# Recognition of a YcfA family protein by a minibinder

The target is a YcfA family protein.

Target sequence: MSEKMPVVSGKTLIRFLESIGYEVARQRGSHVRLVKSTMAGNHKITIPNHNPVAKGTLSDILSKVSLWCQIDKQHLAARLKEF

Starting binder: DPESEAGLSLEERISNIIADIMAAIYYMTKAIIELQTAGGEERRRLIKRIRDYYNAFLRNTKKLKRLLAQL

A model of the two together, with the target as the first chain:
Amino acid sequence: MSEKMPVVSGKTLIRFLESIGYEVARQRGSHVRLVKSTMAGNHKITIPNHNPVAKGTLSDILSKVSLWCQIDKQHLAARLKEF
Amino acid sequence: DPESEAGLSLEERISNIIADIMAAIYYMTKAIIELQTAGGEERRRLIKRIRDYYNAFLRNTKKLKRLLAQL
């Protein structure tokens, strides 16, 4: 199935991840660390707060979120696009 | 040049990849156990998840090898 990443800012991506249970742990320069407690442990992920987030970087972030949150990557991308 | 603004050390990136590998194994094992009693659409969904977890494991193992080569 072909993947199509939306064009989003780091701020939008952070707000989206907060809506699915991530919390901001700290911010350092242009990077924001988010953490979510999951059945597999605490997932720590760093988001570049750029406008826009590079599509390759966004794809990698959504792959990790898909794994840890057990949500299809394509479903995540569609929800982010509508967010 | 702002290379000092990199967010994570090599060691931290390695640690995060190992965590991803461990999560993939955890969820794959859980899904295989659930598959033992699943039927119909739930069974098809679980099989897809298991394949996706295995592919995540493969991708992360490849990334881990690349990062280890940088040590």
């Amino acid at each position: 199935m072909s993947e199509k990443m939306p064009v989003v800012s780091g701020k939008t991506l952070i707000r989206f991840l907060e809506s699915i249970g991530y919390e901001v742990a700290r911010q350092r320069g242009s990077h924001v660390r988010l953490v979510k407690s999951t059945m597999a442990g605490n997932h720590k992920i760093t988001i570049p707060n750029h406008n826009p987030v590079a599509k390759g970087t966004l794809s990698d972030i959504l792959s990790k979120v898909s794994l840890w949150c057990q949500i299809d990557k394509q479903h995540l991308a569609a929800r982010l696009k509508e967010f | 040049d702002p290379e000092s603004e990199a967010g994570l050390s090599l060691e931290e990136r390695i640690s995060n990849i190992i965590a991803d590998i461990m999560a993939a194994i955890y969820y794959m094992t859980k899904a295989i156990i659930e598959l033992q009693t699943a039927g119909g659409e739930e069974r098809r969904r679980l099989i897809k998840r298991i394949r996706d977890y295995y592919n995540a494991f493969l991708r992360n193992t490849k990334k881990l090898k690349r990062l280890l080569a940088q040590l």

Every structure and every effect on binding described here comes from computation, not from experiment.

## The patch around target Met39 and Trp68

The first mutant carries Y27D and D52N, and the model says they greatly weaken the interface. Binder Tyr27, in the first helix, lies against target Ala40, Leu67, Trp68 and Gln70 and hydrogen-bonds to the Trp68 backbone. Asp27 reaches only Gln70, and a short, charged side chain probably suits this largely nonpolar patch poorly. Binder position 52 has no lasting contact in either form. The starting binder remains the running best.

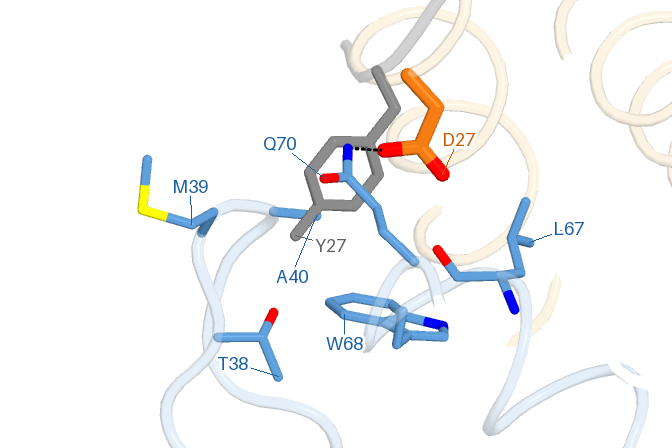
Y27D near target Ala40, Leu67, Trp68 and Gln70, with the old side chain in gray, the new one in orange and target residues in blue. In every panel, a dashed line is a polar contact in that particular model; the text counts only contacts that most of the models share.

With E3D, Y27L and K48T, the predicted association with the target improves. Binder Leu27 gives up Trp68 but keeps target Ala40, Leu67 and Gln70 and adds Met39, so the patch stays under nonpolar cover. Binder Asp3 grazes target His31, while Thr48 loses a faint contact with target Asp72. Leucine may contribute, though its effect is not isolated. This mutant becomes the running best.

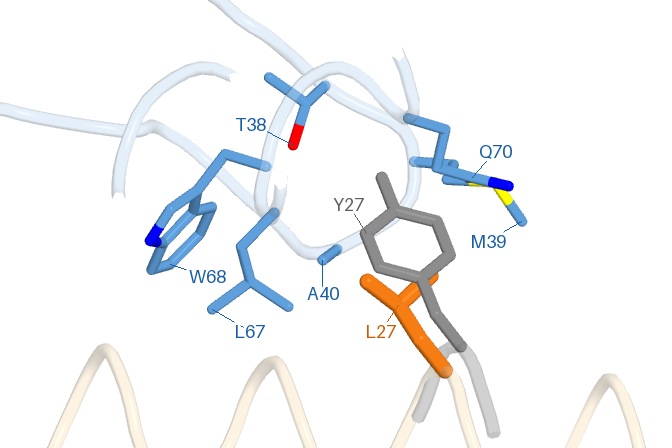
Y27L beside target Met39, Ala40, Leu67, Trp68 and Gln70.

The binder with D1E, E12W and K30F is a weaker predicted hit than the running best. Its Glu1 loses a slight touch on target Thr57, Trp12 rests on target Arg33, and Phe30 meets target Met39 as the lysine did. The binder also shifts, and its Asn16 gains hydrogen bonds to target Lys64 and the Lys44 backbone. These contacts do not explain the decline.

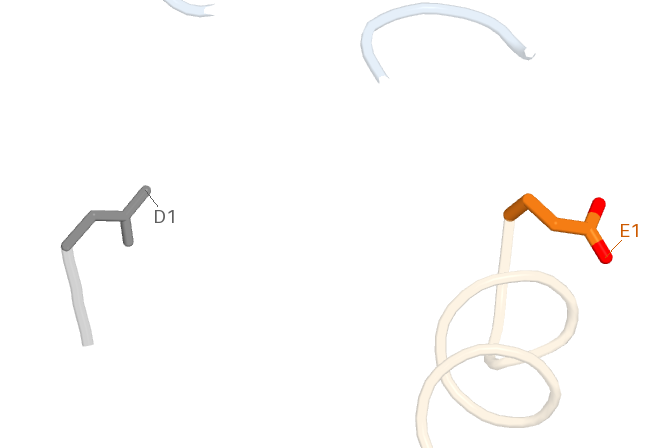
D1E, with the old binder laid onto the new pose and no target residue near enough to draw.

Swapped into the running best, G7D, D20H and L27F impair modelled binding. Binder Asp20 forms a salt bridge with target Lys64 and a hydrogen bond to Trp68. His20 keeps the hydrogen bond but not the charge pairing, a plausible cost. Binder Phe27 trades target Met39 for Trp68, and Asp7 only brushes the target. Binder Ala24, Lys30 and Tyr53 also lose contacts.

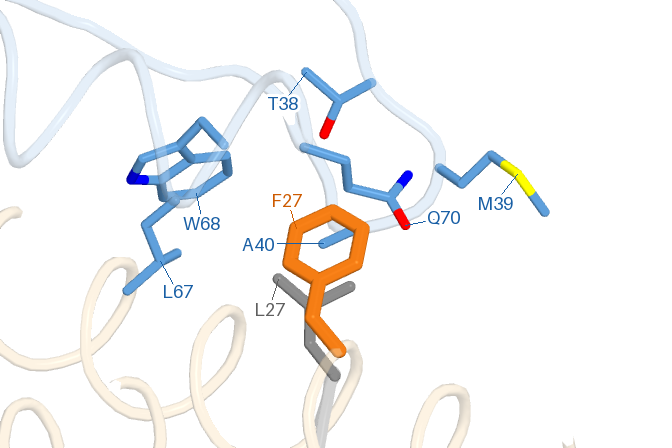
L27F among target Met39, Ala40, Leu67, Trp68 and Gln70.

Next come K30S and T48K: computed binding improves over the running best. Binder Ser30 scarcely reaches target Met39, on which the lysine rested, and the restored Lys48 just touches target Asp72. Elsewhere, binder Ala6 settles against target His31. A positive charge near Asp72 may help, but an earlier improved mutant removed that same lysine, so the cause is uncertain. Both mutations are carried forward.

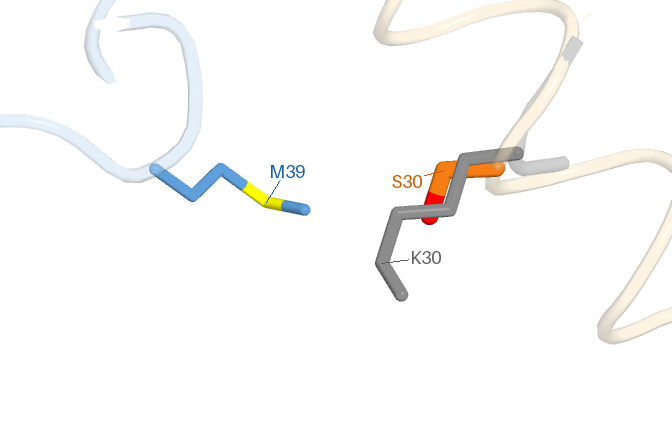
K30S next to target Met39.

Should L27Y, S30K and L35A be adopted, the target is expected to be held more weakly. Binder Tyr27 recovers its hydrogen bond to the target Trp68 backbone, Lys30 returns to target Met39, and position 35 stays out of contact. The binder shifts, however, and its N-terminal loop gives up the hold of Pro2, Glu5 and Ala6 on target Asp60, Thr57 and His31, respectively. These losses may outweigh the gains, and the running best stands.

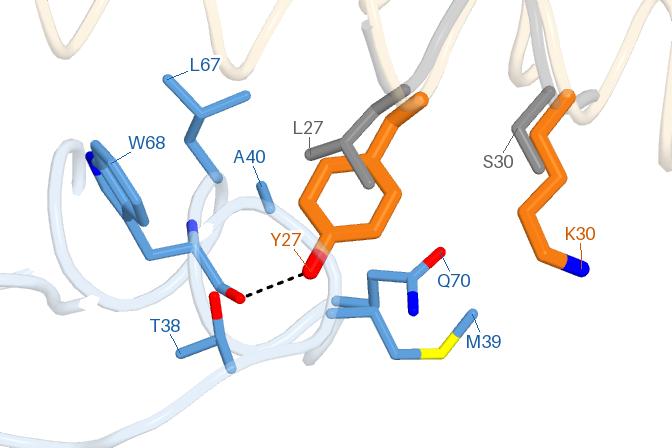
L27Y and S30K with target Met39, Ala40, Leu67, Trp68 and Gln70.

## The alanines facing target Leu67 and Trp68

For A23W, A24Y and Y53T, the model reports a much weaker interface. In the running best, binder Ala23 sits against target Trp68 and Ala24 against Leu67, while Tyr53 touches Leu67 and hydrogen-bonds to Gln70. The mutant cannot be placed reliably on the target, so its contacts are unknown. Large rings in place of methyl groups probably keep the first helix from approaching closely.

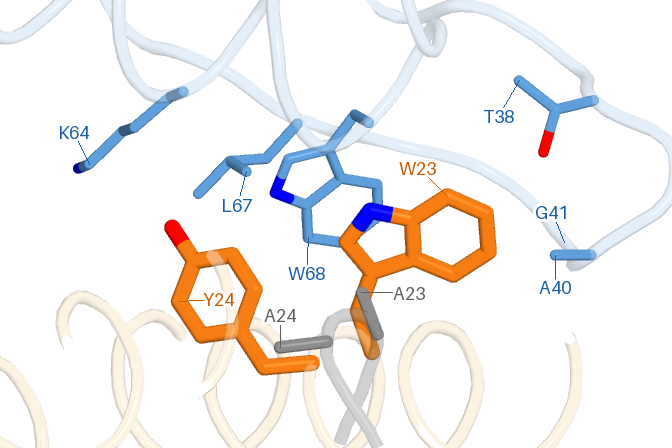
A23W and A24Y with target Ala40, Lys64, Leu67 and Trp68.

With A24G and L27M, the modelled association deteriorates. Binder Gly24 lacks the methyl group that met target Leu67, and glycine also tends to destabilize helices. Binder Met27 exchanges target Leu67 for Trp68. Both mutations thus withdraw packing from Leu67, which may explain the result, although binder Glu5 also loses its hydrogen bond to target Thr57.

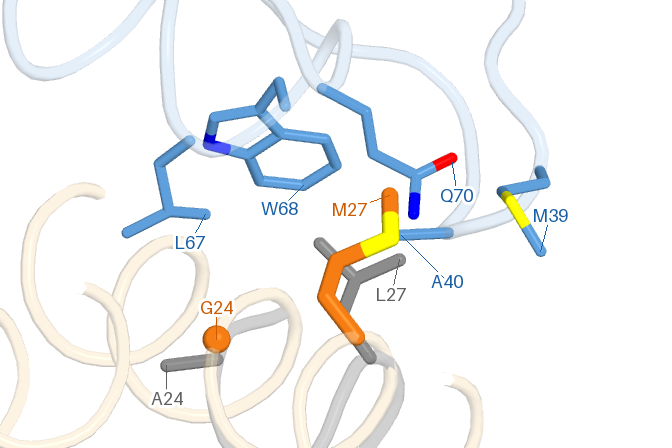
L27M and A24G near target Met39, Leu67, Trp68 and Gln70.

A binder bearing A19G, A24L and L27M is predicted to be a weaker hit than the running best. Its Gly19 retains little of the alanine's contact with target Trp68. Binder Leu24 still meets target Leu67, while Met27 no longer reaches target Ala40. The pose moves and the N-terminal loop rearranges its contacts. Less cover on Trp68 and extra bulk at position 24 could each contribute.

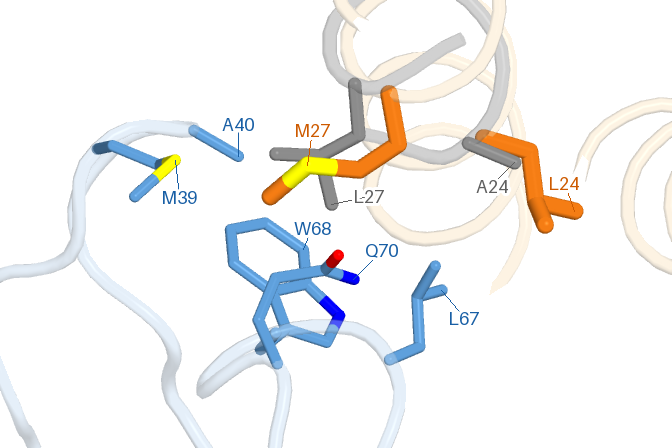
L27M and A24L near target Met39, Ala40, Leu67 and Gln70.

## The N-terminal loop and the polar contacts

Introduced into the running best, D1Y, D3W and A6Q impair predicted binding. The binder's new aromatic residues find no stable partner, whereas Asp1 and Asp3 lightly touched target Asp60 and Lys64. Binder Gln6 keeps the backbone hydrogen bond to target His31 but packs against Pro48 instead of Thr46. Binder Pro2 and Glu5 lose their contacts, suggesting a less well seated loop.

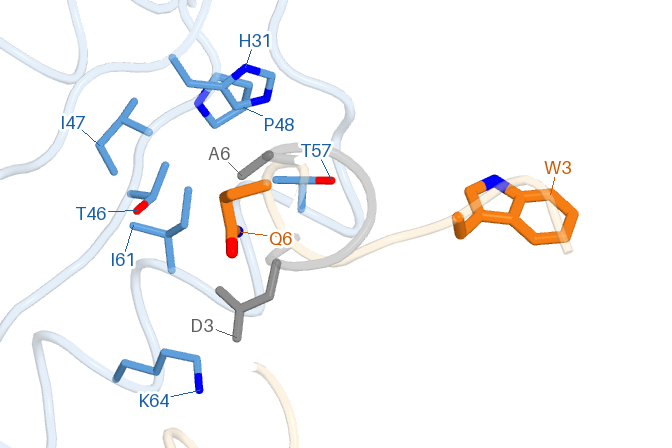
A6Q and D3W with target His31, Thr46, Pro48 and Lys64.

The next mutant combines D20H, Y26L and R49G: computed binding falls far below the running best. Histidine at binder position 20 again forfeits the salt bridge to target Lys64. Binder Tyr26 covered target Met39 and Ala40, but the smaller Leu26 reaches only Ala40. Gly49 drops a marginal contact with target Gln70 and may loosen the binder's second helix. Loop contacts also disappear, so the damage probably has several sources.

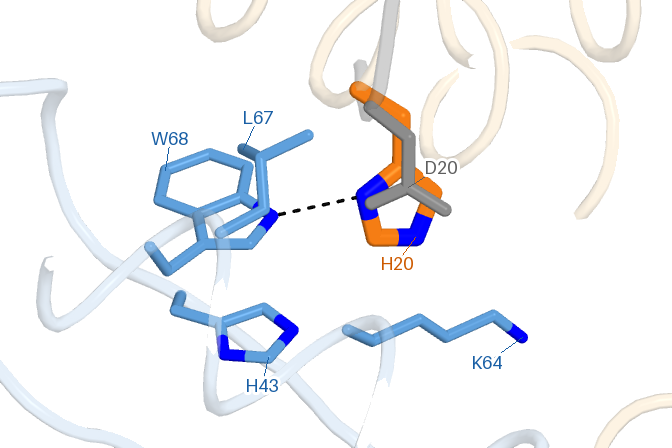
D20H beside target His43, Lys64, Leu67 and Trp68.

Should I17T, L27Y and Y53N be adopted, the target is predicted to be held more tightly. Binder Tyr27 spans target Met39, Ala40, Trp68 and Gln70 and hydrogen-bonds to the Trp68 backbone. In the second helix, Asn53 leaves target Leu67 but preserves the hydrogen bond to Gln70. Binder position 17 has no persistent contact before or after. The pose shifts, and the loop exchanges earlier contacts for hydrogen bonds from binder Ser4 to target Asp60.

Because L27Y also appeared in a weaker mutant, its value may depend on its neighbours, perhaps the smaller residues at 30 and 53. All three mutations enter the running best.

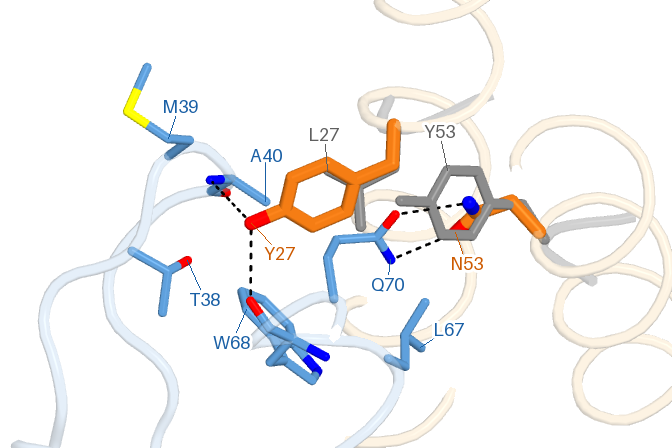
L27Y and Y53N with target Met39, Ala40, Leu67, Trp68 and Gln70.

## The helical face and its edges

The model finds that E5Y, A23M and N60V sharply weaken the interface. Binder Tyr5 lies against target Lys64 as the glutamate did, and Val60 loses a glancing contact with target Leu67. Binder Met23 keeps target Leu67 and Trp68 and extends to Ala40, while Tyr27 loses Ala40 and Tyr26 loses Met39. The longer side chain seems to crowd these tyrosines. The salt bridge from binder Glu12 to target Arg33 also breaks.

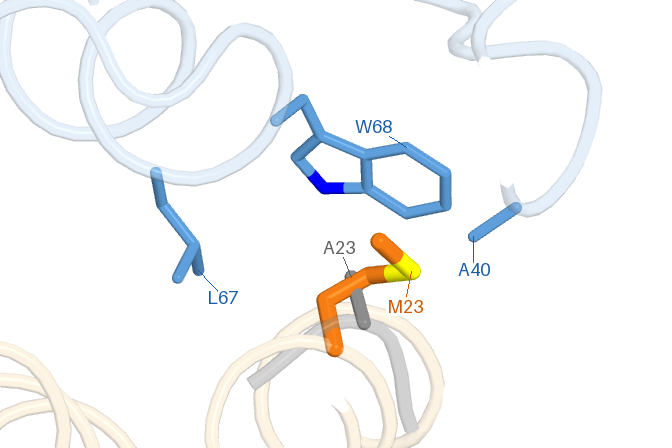
A23M against target Ala40, Leu67 and Trp68.

With L8V, A23I and Y26F, the computed association deteriorates greatly. Binder Ile23, like methionine, reaches target Ala40, again suggesting that added contact here comes with crowding. Binder Phe26, lacking the tyrosine hydroxyl, loses target Met39. In the loop, the shorter Val8 hardly reaches target Thr46, and Ser4 loses part of its grip on target Asp60. The share of each mutation cannot be separated.

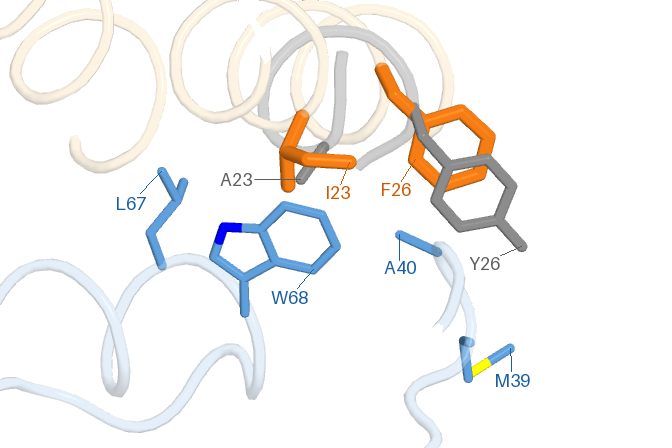
A23I and Y26F with target Met39, Ala40, Leu67 and Trp68.

The binder with D3R, Y26M and N60W is a weaker hit than the running best in the model. Its Arg3 removes a negative charge from beside target Asp60, Met26 keeps target Met39 and Ala40, and Trp60 gains packing on target Ser63 and Lys64. These local changes look harmless or helpful. The cost may instead lie in the loop, where binder Ser4 and Glu5 lose contacts with target Asp60 and Lys64.

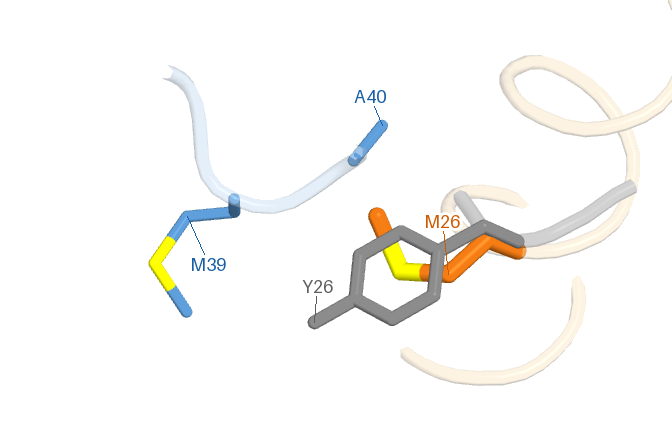
Y26M beside target Met39 and Ala40.

Swapped into the running best, E12S, N53Y and N60T reduce predicted binding. Binder Ser12, short and neutral, cannot form the glutamate's salt bridge to target Arg33. Binder Tyr53 hydrogen-bonds to target Gln70 just as asparagine did, Thr60 loses a faint touch on target Leu67, and Glu5 leaves target Lys64. The lost bridge may matter, although an earlier mutant improved while losing it. The running best is unchanged.

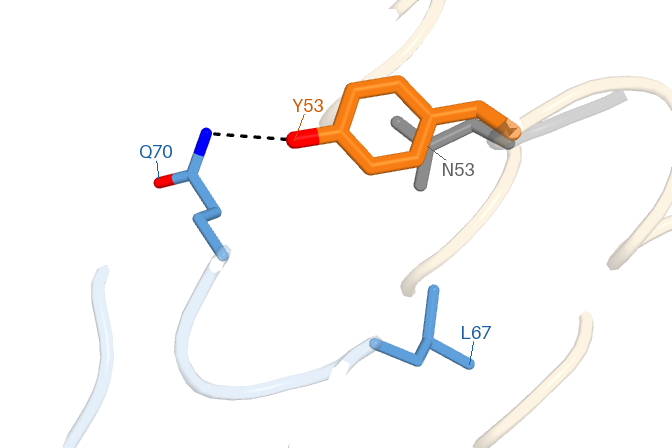
N53Y near target Leu67 and Gln70.

## The interface as a whole

The best design overall is the one reached with I17T, L27Y and Y53N. It differs from the starting binder by E3D, I17T, K30S and Y53N and is predicted to bind far better, with a confidently modelled interface.

Final binder: DPDSEAGLSLEERISNTIADIMAAIYYMTSAIIELQTAGGEERRRLIKRIRDNYNAFLRNTKKLKRLLAQL

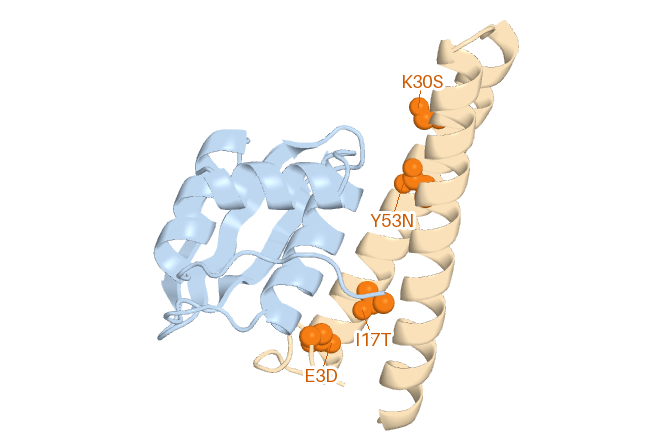
The final complex, with the target in pale blue, the binder in pale orange and side chains that differ from the start as orange spheres.

The predictions favor a first helix that lies close against target Leu67 and Trp68, with alanine at binder positions 19, 23 and 24. Larger side chains cover target Met39 and Ala40: tyrosine at 26, and tyrosine or leucine at 27, depending on context. Serine is sufficient at 30.

Around this nonpolar centre, the favored design pairs binder Asp20 with target Lys64 and Trp68, Glu12 with target Arg33, Lys48 with target Asp72 and Asn53 with target Gln70. Its loop sets Ser4 on target Asp60 and Leu8 on target Thr46.

The predictions argue against bulk at binder position 23, which accompanies a large decline whenever it appears. They also disfavor aspartate at 27, histidine at 20, glycine in place of the interface alanines, and replacement of Tyr26. Since every mutant combines several mutations, these preferences are inferred from the series and not established residue by residue.